# A three-helix minibinder on a Bacillales helix-turn-helix regulator

## The surface and the starting design

The target is a helix-turn-helix transcriptional regulator from Bacillales, a member of a broad class of DNA-binding proteins. The binder covers a largely helical surface of mixed character. One part is greasy, with Tyr28, Leu52, Pro55, Val56, Cys58, Ile59 and Ile63 of the target. Around it lie polar and charged residues, among them Gln31, Arg60, Gln62, Gln66 and Glu67.

Target sequence: MTTTDGEFLTLEEAAEQLGVSKSTLNTYIKQGLETVNISSQPQISKHTIELLKNPVECIRMQINFQEQYLRNQSPEERLSEINEKLSELQIKYNSSSFDEAFKDFNGDSMEDPYDYYLWRDLEEEKEEFDNRHY

The starting binder has 74 residues. Its helix 1 lays Ile16, Tyr17, Phe19, Ile20, Leu21 and Tyr24 against the greasy part. Helix 3 adds Ile63, Met66, Leu70 and Leu73, with Lys67 and Asp71 forming salt bridges to the target's Glu67 and Arg60.

Starting binder sequence: SSNRRRRRYNRALSAIYKFILLDYAKKKLKEHPEEFSEEEIKELKKLVEELEKVSDEKVDRQIEIMKKILDILQ

Backbone model:
């Protein structure tokens, strides 16, 4: 229906147009740069690549957008974000309960406490939404 | 629906743009240092190092540092 030449670029074409190595482009993909499989090959929107060619302007615009998002985030949107992050943690630890996931937490040097405090803080913030005071 | 797309977009945006900005700043420092004053070079190097060490959790701090980098790069 709508695909024209150049709407999507192969990874090689995208890396060439951005002036980065394929290794660098793969890092961007790992960090969330969207790809679409076309003929069993991952490809990237040409529109996205055009935006990234001017990284300073593009990033400044995206930062301003992110700041407005944070400043204007509704309570419902924040709660939805909290639940999404909790869902990711629940999958990672194969548990729906913070207390169950960390019932034997004792500071093993091989364990990363980052997720413990993140999950705790998210649960506390979620509880505040459920128990709003006036 | 649109809230799900916006939330996914914001997560991807934050992570990828940090890496892109770091790569771009390092390239500028290496290939075109003459575009900056000595004070700007020193500050830019400091900011790049700091941004590399800021945890993913500290989004406001990442944005603060990225904005300072962008102001130098124009």
């Amino acid at each position: 229906m709508t695909t024209t030449d150049g709407e999507f670029l192969t990874l090689e074409e995208a890396a060439e147009q951005l002036g980065v190595s394929k290794s660098t482009l793969n890092t961007y993909i790992k960090q969330g740069l969207e790809t679409v499989n076309i003929s069993s090959q991952p490809q990237i929107s040409k529109h996205t690549i055009e935006l990234l060619k001017n990284p300073v302007e593009c990033i400044r615009m995206q930062i301003n957008f992110q700041e407005q998002y944070l400043r204007n985030q509704s309570p419902e949107e924040r709660l939805s974000e909290i639940n999404e992050k909790l869902s990711e943690l629940q999958i990672k630890y194969n548990s729906s309960s913070f207390d169950e996931a960390f019932k034997d937490f004792n500071g093993d040097s091989m364990e990363d406490p980052y997720d413990y405090y993140l999950w705790r803080d998210l649960e506390e913030e979620k509880e505040e939404f459920d128990n709003r005071h006036y | 629906s649109s809230n799900r797309r916006r939330r996914r977009y914001n997560r991807a945006l934050s992570a990828i743009y940090k890496f892109i900005l770091l790569d771009y700043a390092k390239k500028k420092l290496k290939e075109h240092p003459e575009e900056f004053s000595e004070e700007e070079i020193k500050e830019l190097k400091k900011l790049v190092e700091e941004l590399e060490k800021v945890s993913d959790e500290k989004v406001d701090r990442q944005i603060e540092i990225m904005k300072k980098i962008l102001d130098i790069l124009q």

Structures and outcomes alike are computed here; no experiment has tested any of them. Each trial is compared with the best design so far.

## Trial 1: Arg6→Ser/Glu57→Asp

The predicted call on Arg6→Ser/Glu57→Asp is that it enhances binding, and the pair is carried forward. Arg6, on helix 1, makes only slight contact with the target's Tyr69 and Glu77, and Ser6 does no more at Leu70. Residue 57 sits in a loop. Glu57 grazes Leu118, whereas Asp57 packs against Tyr117 and forms a salt bridge with Arg120. That opposite-charge pairing probably helps, but the pose also shifts and the two substitutions are not separated.

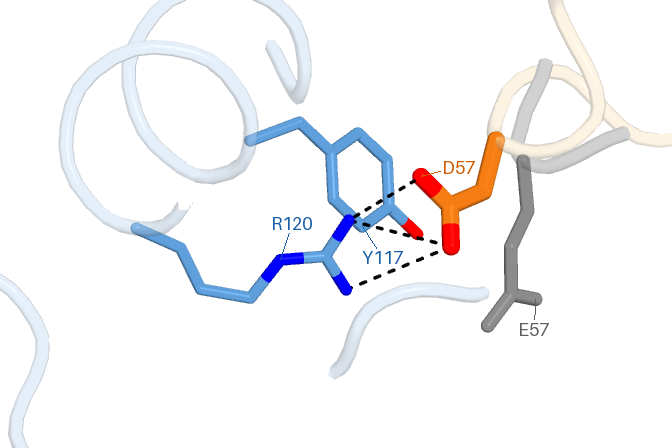
Close-up of Glu57→Asp, with the target's Tyr117 and Arg120; the old side chain is gray, the new one orange and the target's residues blue. Throughout, dashed lines are the polar contacts of just the one model drawn; the discussion ignores those that don't recur across predictions.

## Trial 2: Asn10→Arg

With Asn10→Arg, the predicted affinity of the binder for the target falls, so the best design so far stays in place. Position 10 is on helix 1, beside the target's Gln66. Asn10 touches that residue only lightly, and so does Arg10. The binder's pose shifts, but the contacts at this position do not explain the loss.

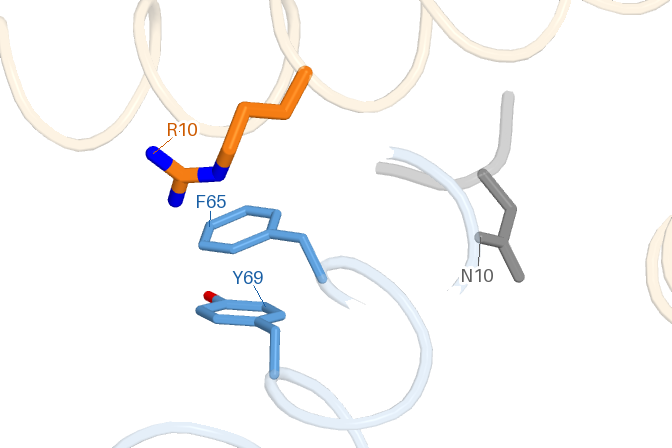
Close-up of Asn10→Arg, with the target's Phe65 and Tyr69.

## Trial 3: Arg5→Gln

The thing to know about Arg5→Gln is that it is predicted to weaken the interaction with the target; it is not kept. From helix 1, the Arg5 side chain hydrogen-bonds to the backbone of the target's Leu70 and packs on Arg78, despite the like charge there. Gln5 holds no steady contact. The shorter, neutral side chain likely costs the binder this anchoring point.

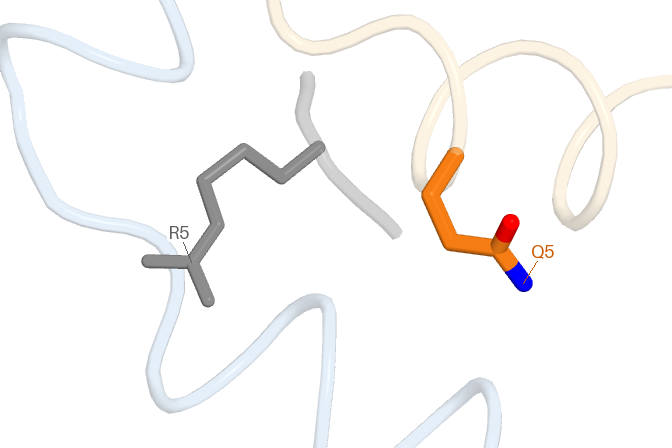
Close-up of Arg5→Gln, with no target residue close enough to be drawn.

## Trial 4: Ala15→Tyr

A helix 1 substitution, Ala15→Tyr is expected to weaken binding to the target, and it is set aside. Ala15 packs on the target's Tyr114. Tyr15 instead makes a glancing contact with Gln31, the pose shifts, and the binder's Tyr17 no longer packs on Cys58. A plausible reading is that the large ring is poorly accommodated here.

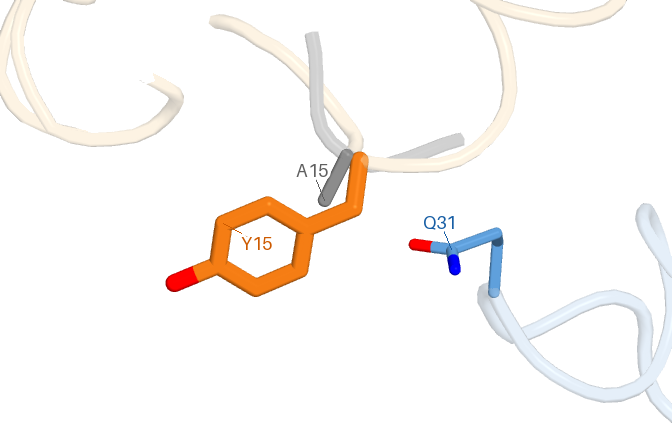
Close-up of Ala15→Tyr, with the target's Gln31.

## Trial 5: Ile20→Arg/Tyr24→Gln

As a variant of the best design so far, Ile20→Arg/Tyr24→Gln is predicted to be a far weaker binder of the target, and it is dropped. Both positions lie on helix 1 over the greasy part of the surface: Ile20 packs on Tyr28 and Leu52, Tyr24 on Pro55 and Val56. With Arg20 and Gln24 the model gives no placement reliable enough to read contacts from. Charge and polarity probably suit these nonpolar neighbors badly, though the pair cannot be divided into separate effects.

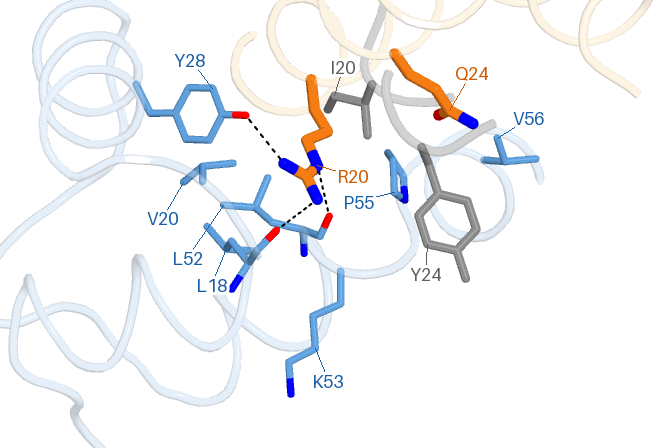
Close-up of Ile20→Arg/Tyr24→Gln, with the target's Leu18, Val20, Tyr28, Leu52, Lys53, Pro55 and Val56.

## Trial 6: Arg7→Val/Phe19→Tyr

Under Arg7→Val/Phe19→Tyr, the predicted affinity of this binder moves downward, and the best design so far is unchanged. Both residues are on helix 1. Arg7 forms salt bridges with the target's Asp121 and Glu124, although Arg120 places a like charge nearby; Val7 has no steady contact. Phe19 packs on Tyr28 and Gln31, while Tyr19 keeps only Gln31. The pose shifts too. Losing a positive charge beside acidic residues is a likely contributor, but position 19 changes at the same time.

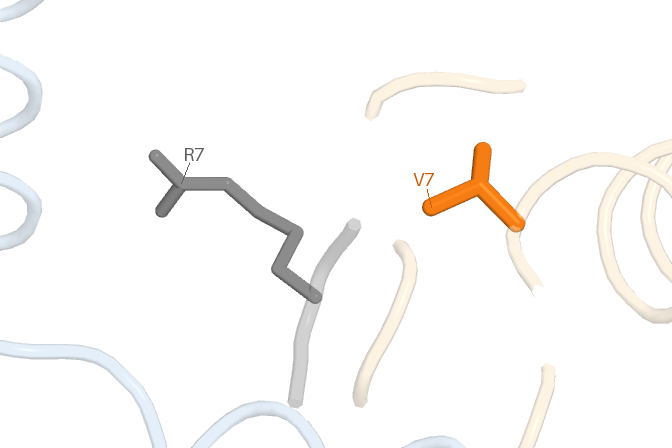
Close-up of Arg7→Val, with no target residue close enough to be drawn.

## Trial 7: Ala12→Trp

For Ala12→Trp, the predicted call is that it reduces binding, so it is not carried forward. Ala12, on helix 1, lightly touches the target's Tyr114. Trp12 reaches Gln62 as well, but both contacts are slight, and the binder's Tyr17 loses its packing on Cys58. The added bulk seems to buy little contact of its own.

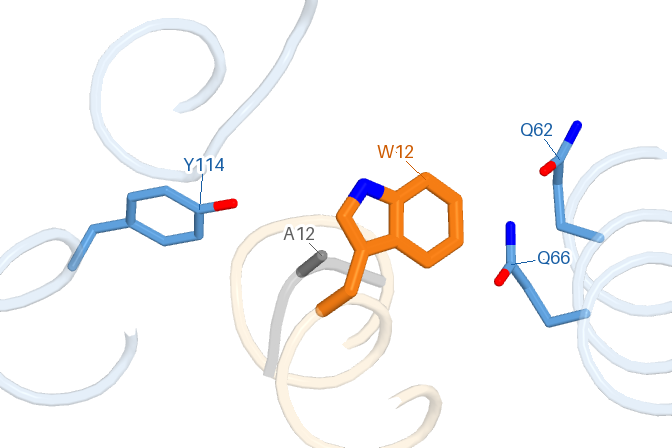
Close-up of Ala12→Trp, with the target's Gln62, Gln66 and Tyr114.

## Trial 8: Asn10→Tyr/Lys67→Val

With Asn10→Tyr/Lys67→Val, the binder's affinity for the target is predicted to fall, and the pair is not kept. On helix 1, Asn10 brushes Gln66, whereas Tyr10 hydrogen-bonds to the target's Glu67. On helix 3, Lys67 packs on Ile63 and forms a salt bridge with that same Glu67; Val67 only grazes Ile63. Giving up the charge pairing may outweigh the new hydrogen bond, though the trial does not isolate either change.

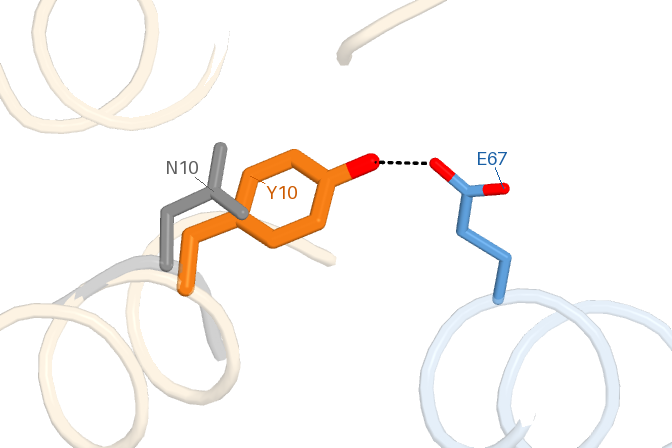
Close-up of Asn10→Tyr, with the target's Glu67.

## Trial 9: Arg11→Phe

What matters about Arg11→Phe is that it is predicted to weaken the interaction with the target; the best design so far stands. Arg11, on helix 1, packs on the target's Tyr114 and Tyr117 and forms a salt bridge with Asp121, while sitting near the like charge of Arg120. Phe11 only skims Gln66. The pose shifts and Asp23 gains packing on Tyr28, which evidently does not compensate. Phe cannot replace the lost charge pairing, a likely part of the cost.

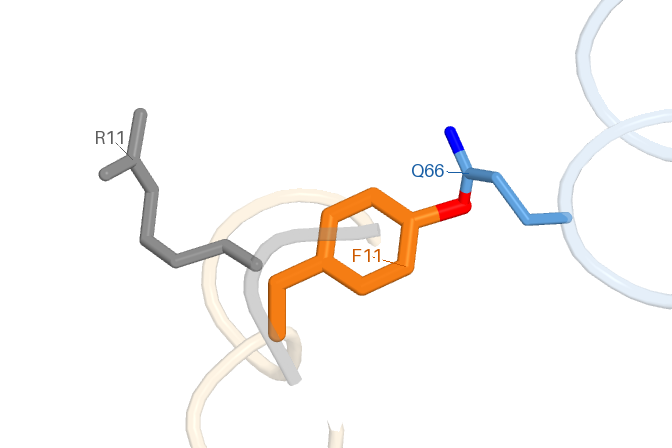
Close-up of Arg11→Phe, with the target's Gln66.

## Trial 10: Ala15→Arg

Again on helix 1, Ala15→Arg is predicted to strengthen binding to the target, and it becomes part of the best design so far. Ala15 packs on Tyr114. Arg15 keeps that contact, adds packing on Gln31 and forms a salt bridge with the target's Asp112. The longer, positively charged side chain probably helps by pairing with this acid.

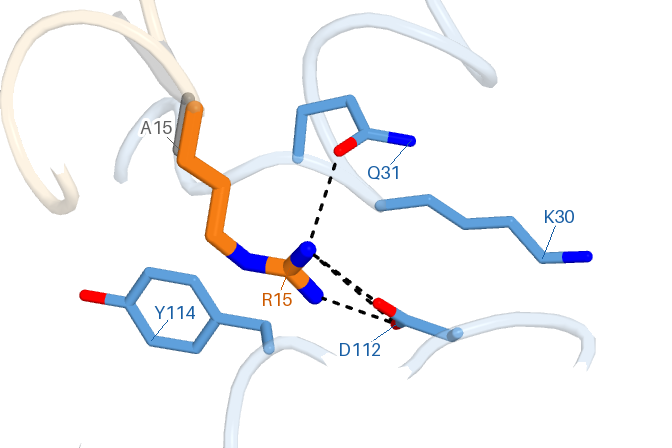
Close-up of Ala15→Arg, with the target's Lys30, Gln31, Asp112 and Tyr114.

## Trial 11: Asn10→Arg/Phe19→Gln

As a variant of the best design so far, Asn10→Arg/Phe19→Gln is predicted to be a stronger binder of the target, and both substitutions are kept. On helix 1, Asn10 hydrogen-bonds to Gln66 in this background; Arg10 only touches it. Phe19 packs on Gln31, and Gln19 on Tyr28. Elsewhere, the backbone of Tyr9 gains a hydrogen bond to Gln66, Leu13 packs on Gln66, Ile20 packs on Pro55, and Arg7 no longer sits close to Arg120. These gains may explain the improvement, but the pair hides which substitution matters. Asn10→Arg alone did poorly in an earlier background.

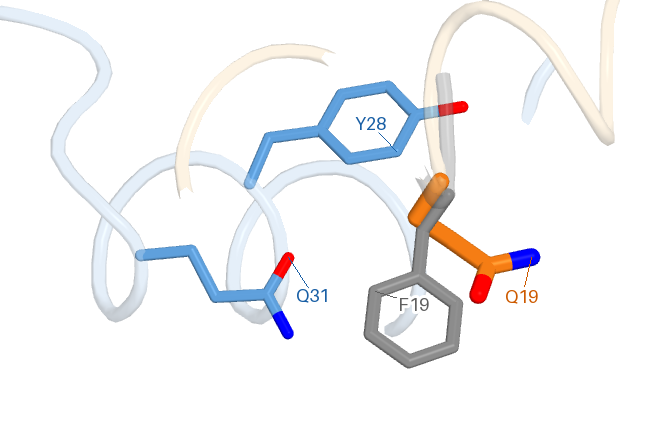
Close-up of Phe19→Gln, with the target's Tyr28 and Gln31.

## Trial 12: Lys28→Gln/Asp56→Met

Under Lys28→Gln/Asp56→Met, the predicted affinity barely moves, and the best design so far is retained. Position 28, on helix 1, has no steady target contact with either side chain. In the loop, Asp56 and Met56 both pack on the target's Pro113. Lys67 loses its salt bridge with Glu67, yet no clear penalty appears, and the contacts do not say why.

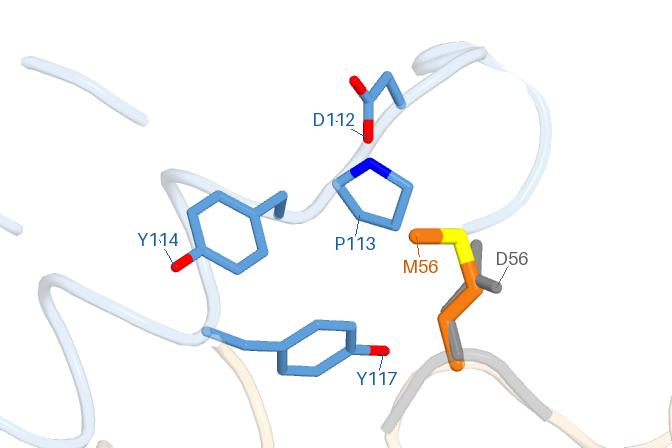
Close-up of Asp56→Met, with the target's Asp112, Pro113, Tyr114 and Tyr117.

## Trial 13: Arg4→Ala/Lys28→Gln

The predicted call on Arg4→Ala/Lys28→Gln is that it does almost nothing to binding, so neither substitution is adopted. Near the start of helix 1, Arg4 packs on Glu124 and forms salt bridges with Glu124 and Glu128 of the target. Ala4 keeps only packing, on Asp121 and Glu124, and Arg7 comes close to the like-charged Arg120. Position 28 again touches nothing steadily. The lost salt bridges appear to be worth little here.

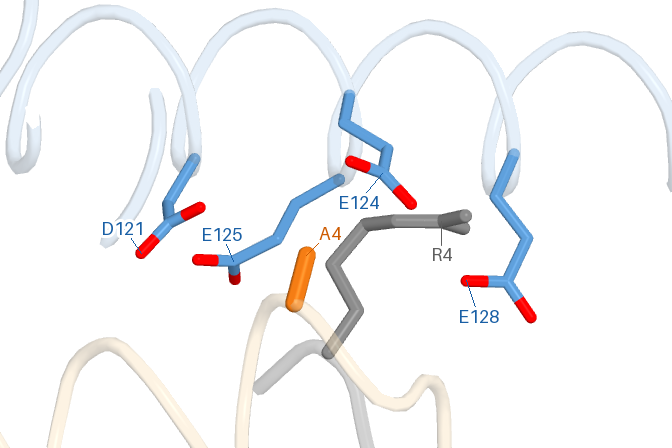
Close-up of Arg4→Ala, with the target's Asp121, Glu124, Glu125 and Glu128.

## Trial 14: Tyr9→Gln/Asp71→Gln

With Tyr9→Gln/Asp71→Gln, the predicted affinity for the target falls sharply, and the pair is rejected. On helix 1, Tyr9 packs on the target's Tyr69 and Leu70, hydrogen-bonds to Glu81 and makes a backbone hydrogen bond to Gln66. Gln9 has no steady contact. On helix 3, Asp71 merely brushes Arg60, and Gln71 loses even that. The pose shifts: Arg5 gives up its contacts with Leu70 and Ser1 its backbone hydrogen bond to Glu128, while Arg7 gains a salt bridge with Glu84 and Ile16 packs on Gln31 and Leu33. Loss of the aromatic ring is the likelier main cause, since Asp71 had little contact to lose, but the trial does not prove it.

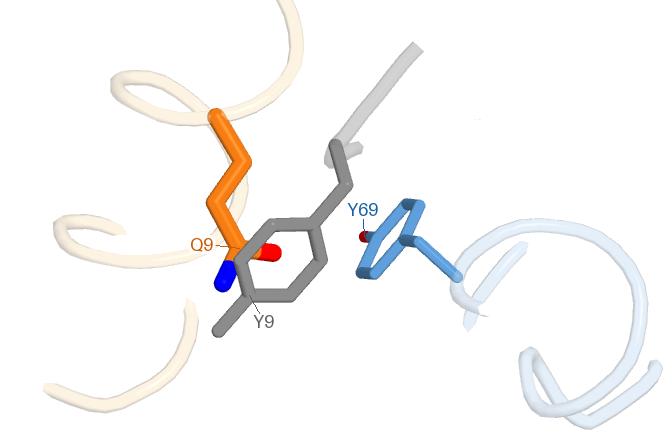
Close-up of Tyr9→Gln, with the target's Tyr69.

## Trial 15: Arg4→Ala

The thing to know about Arg4→Ala on its own is that it is predicted to leave the interaction with the target about as it was; the best design so far is kept. Arg4's salt bridges with Glu124 and Glu128 again give way to packing of Ala4 on Asp121 and Glu124. Ser2 gains a hydrogen bond to Glu128 as Ser1 loses its own backbone one, an exchange that may soften the loss. Arg7 again nears Arg120.

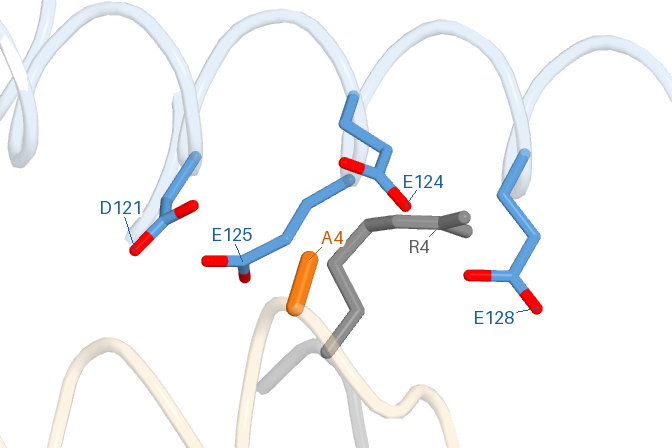
Close-up of Arg4→Ala as a single substitution, with the target's Asp121, Glu124, Glu125 and Glu128.

## Trial 16: Arg4→Ala/Asp56→Met

A helix 1 and loop pair, Arg4→Ala/Asp56→Met is predicted to leave binding to the target roughly as is, and it is not carried forward. Ala4 trades the salt bridges for packing, as before. Met56 extends the packing on Pro113 to Tyr114 and Tyr117, as a larger nonpolar side chain can. Against this, Ile20 loses its packing on Pro55 and Arg7 sits near Arg120. Gains and losses may roughly cancel.

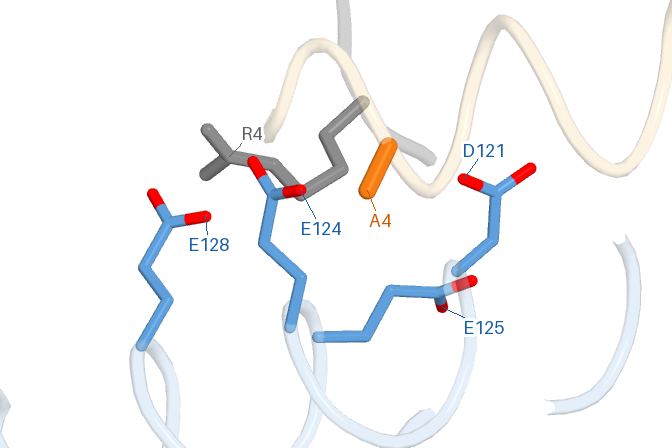
Close-up of Arg4→Ala in the pair with Asp56→Met, with the target's Asp121, Glu124, Glu125 and Glu128.

## The best design overall

The best design overall is the one reached in trial 11. It carries Arg6→Ser, Asn10→Arg, Ala15→Arg, Phe19→Gln and Glu57→Asp, and is predicted to bind far better than the starting design.

Final binder sequence: SSNRRSRRYRRALSRIYKQILLDYAKKKLKEHPEEFSEEEIKELKKLVEELEKVSDDKVDRQIEIMKKILDILQ

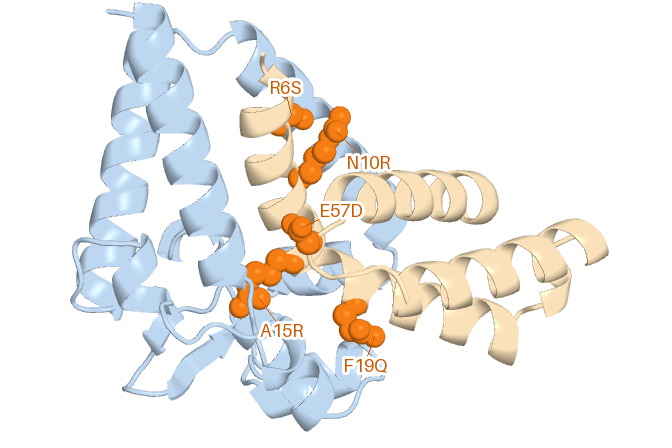
The whole final complex, with the target pale blue, the binder pale orange and the side chains that differ from the start shown as orange spheres.

## What this target wants from a binder

The predictions favor a helix 1 that carries most of the interface. Over the target's Tyr28, Leu52, Pro55 and Val56, they favor nonpolar or aromatic side chains at positions 20 and 24; replacing both with polar ones is heavily penalized, though neither was tested alone. Tyr9 also looks important beside Tyr69, Leu70 and Glu81, with the caveat that Asp71 changed in the same trial.

Near the target's acids, the predictions favor positive charge where it finds a partner: Arg11 at Asp121 and Arg15 at Asp112. Arg7 and Lys67 fit the same pattern less certainly, since each was replaced only alongside another residue. Arg5 earns its place through the backbone of Leu70. Arg4 shows the limit of the rule, because Ala serves about as well there despite the lost salt bridges. Asp57 offers the reverse pairing, with Arg120, but its effect was never separated from that of Ser6.

Bulk without good contact is best avoided: Trp12 and Tyr15 both fare worse than Ala. Positions 28 and 56 tolerate the changes tried. Positions 10 and 19 remain open, since Arg10 loses alone but belongs to a favorable pair with Gln19, so they are best judged together and in the background where they will be used.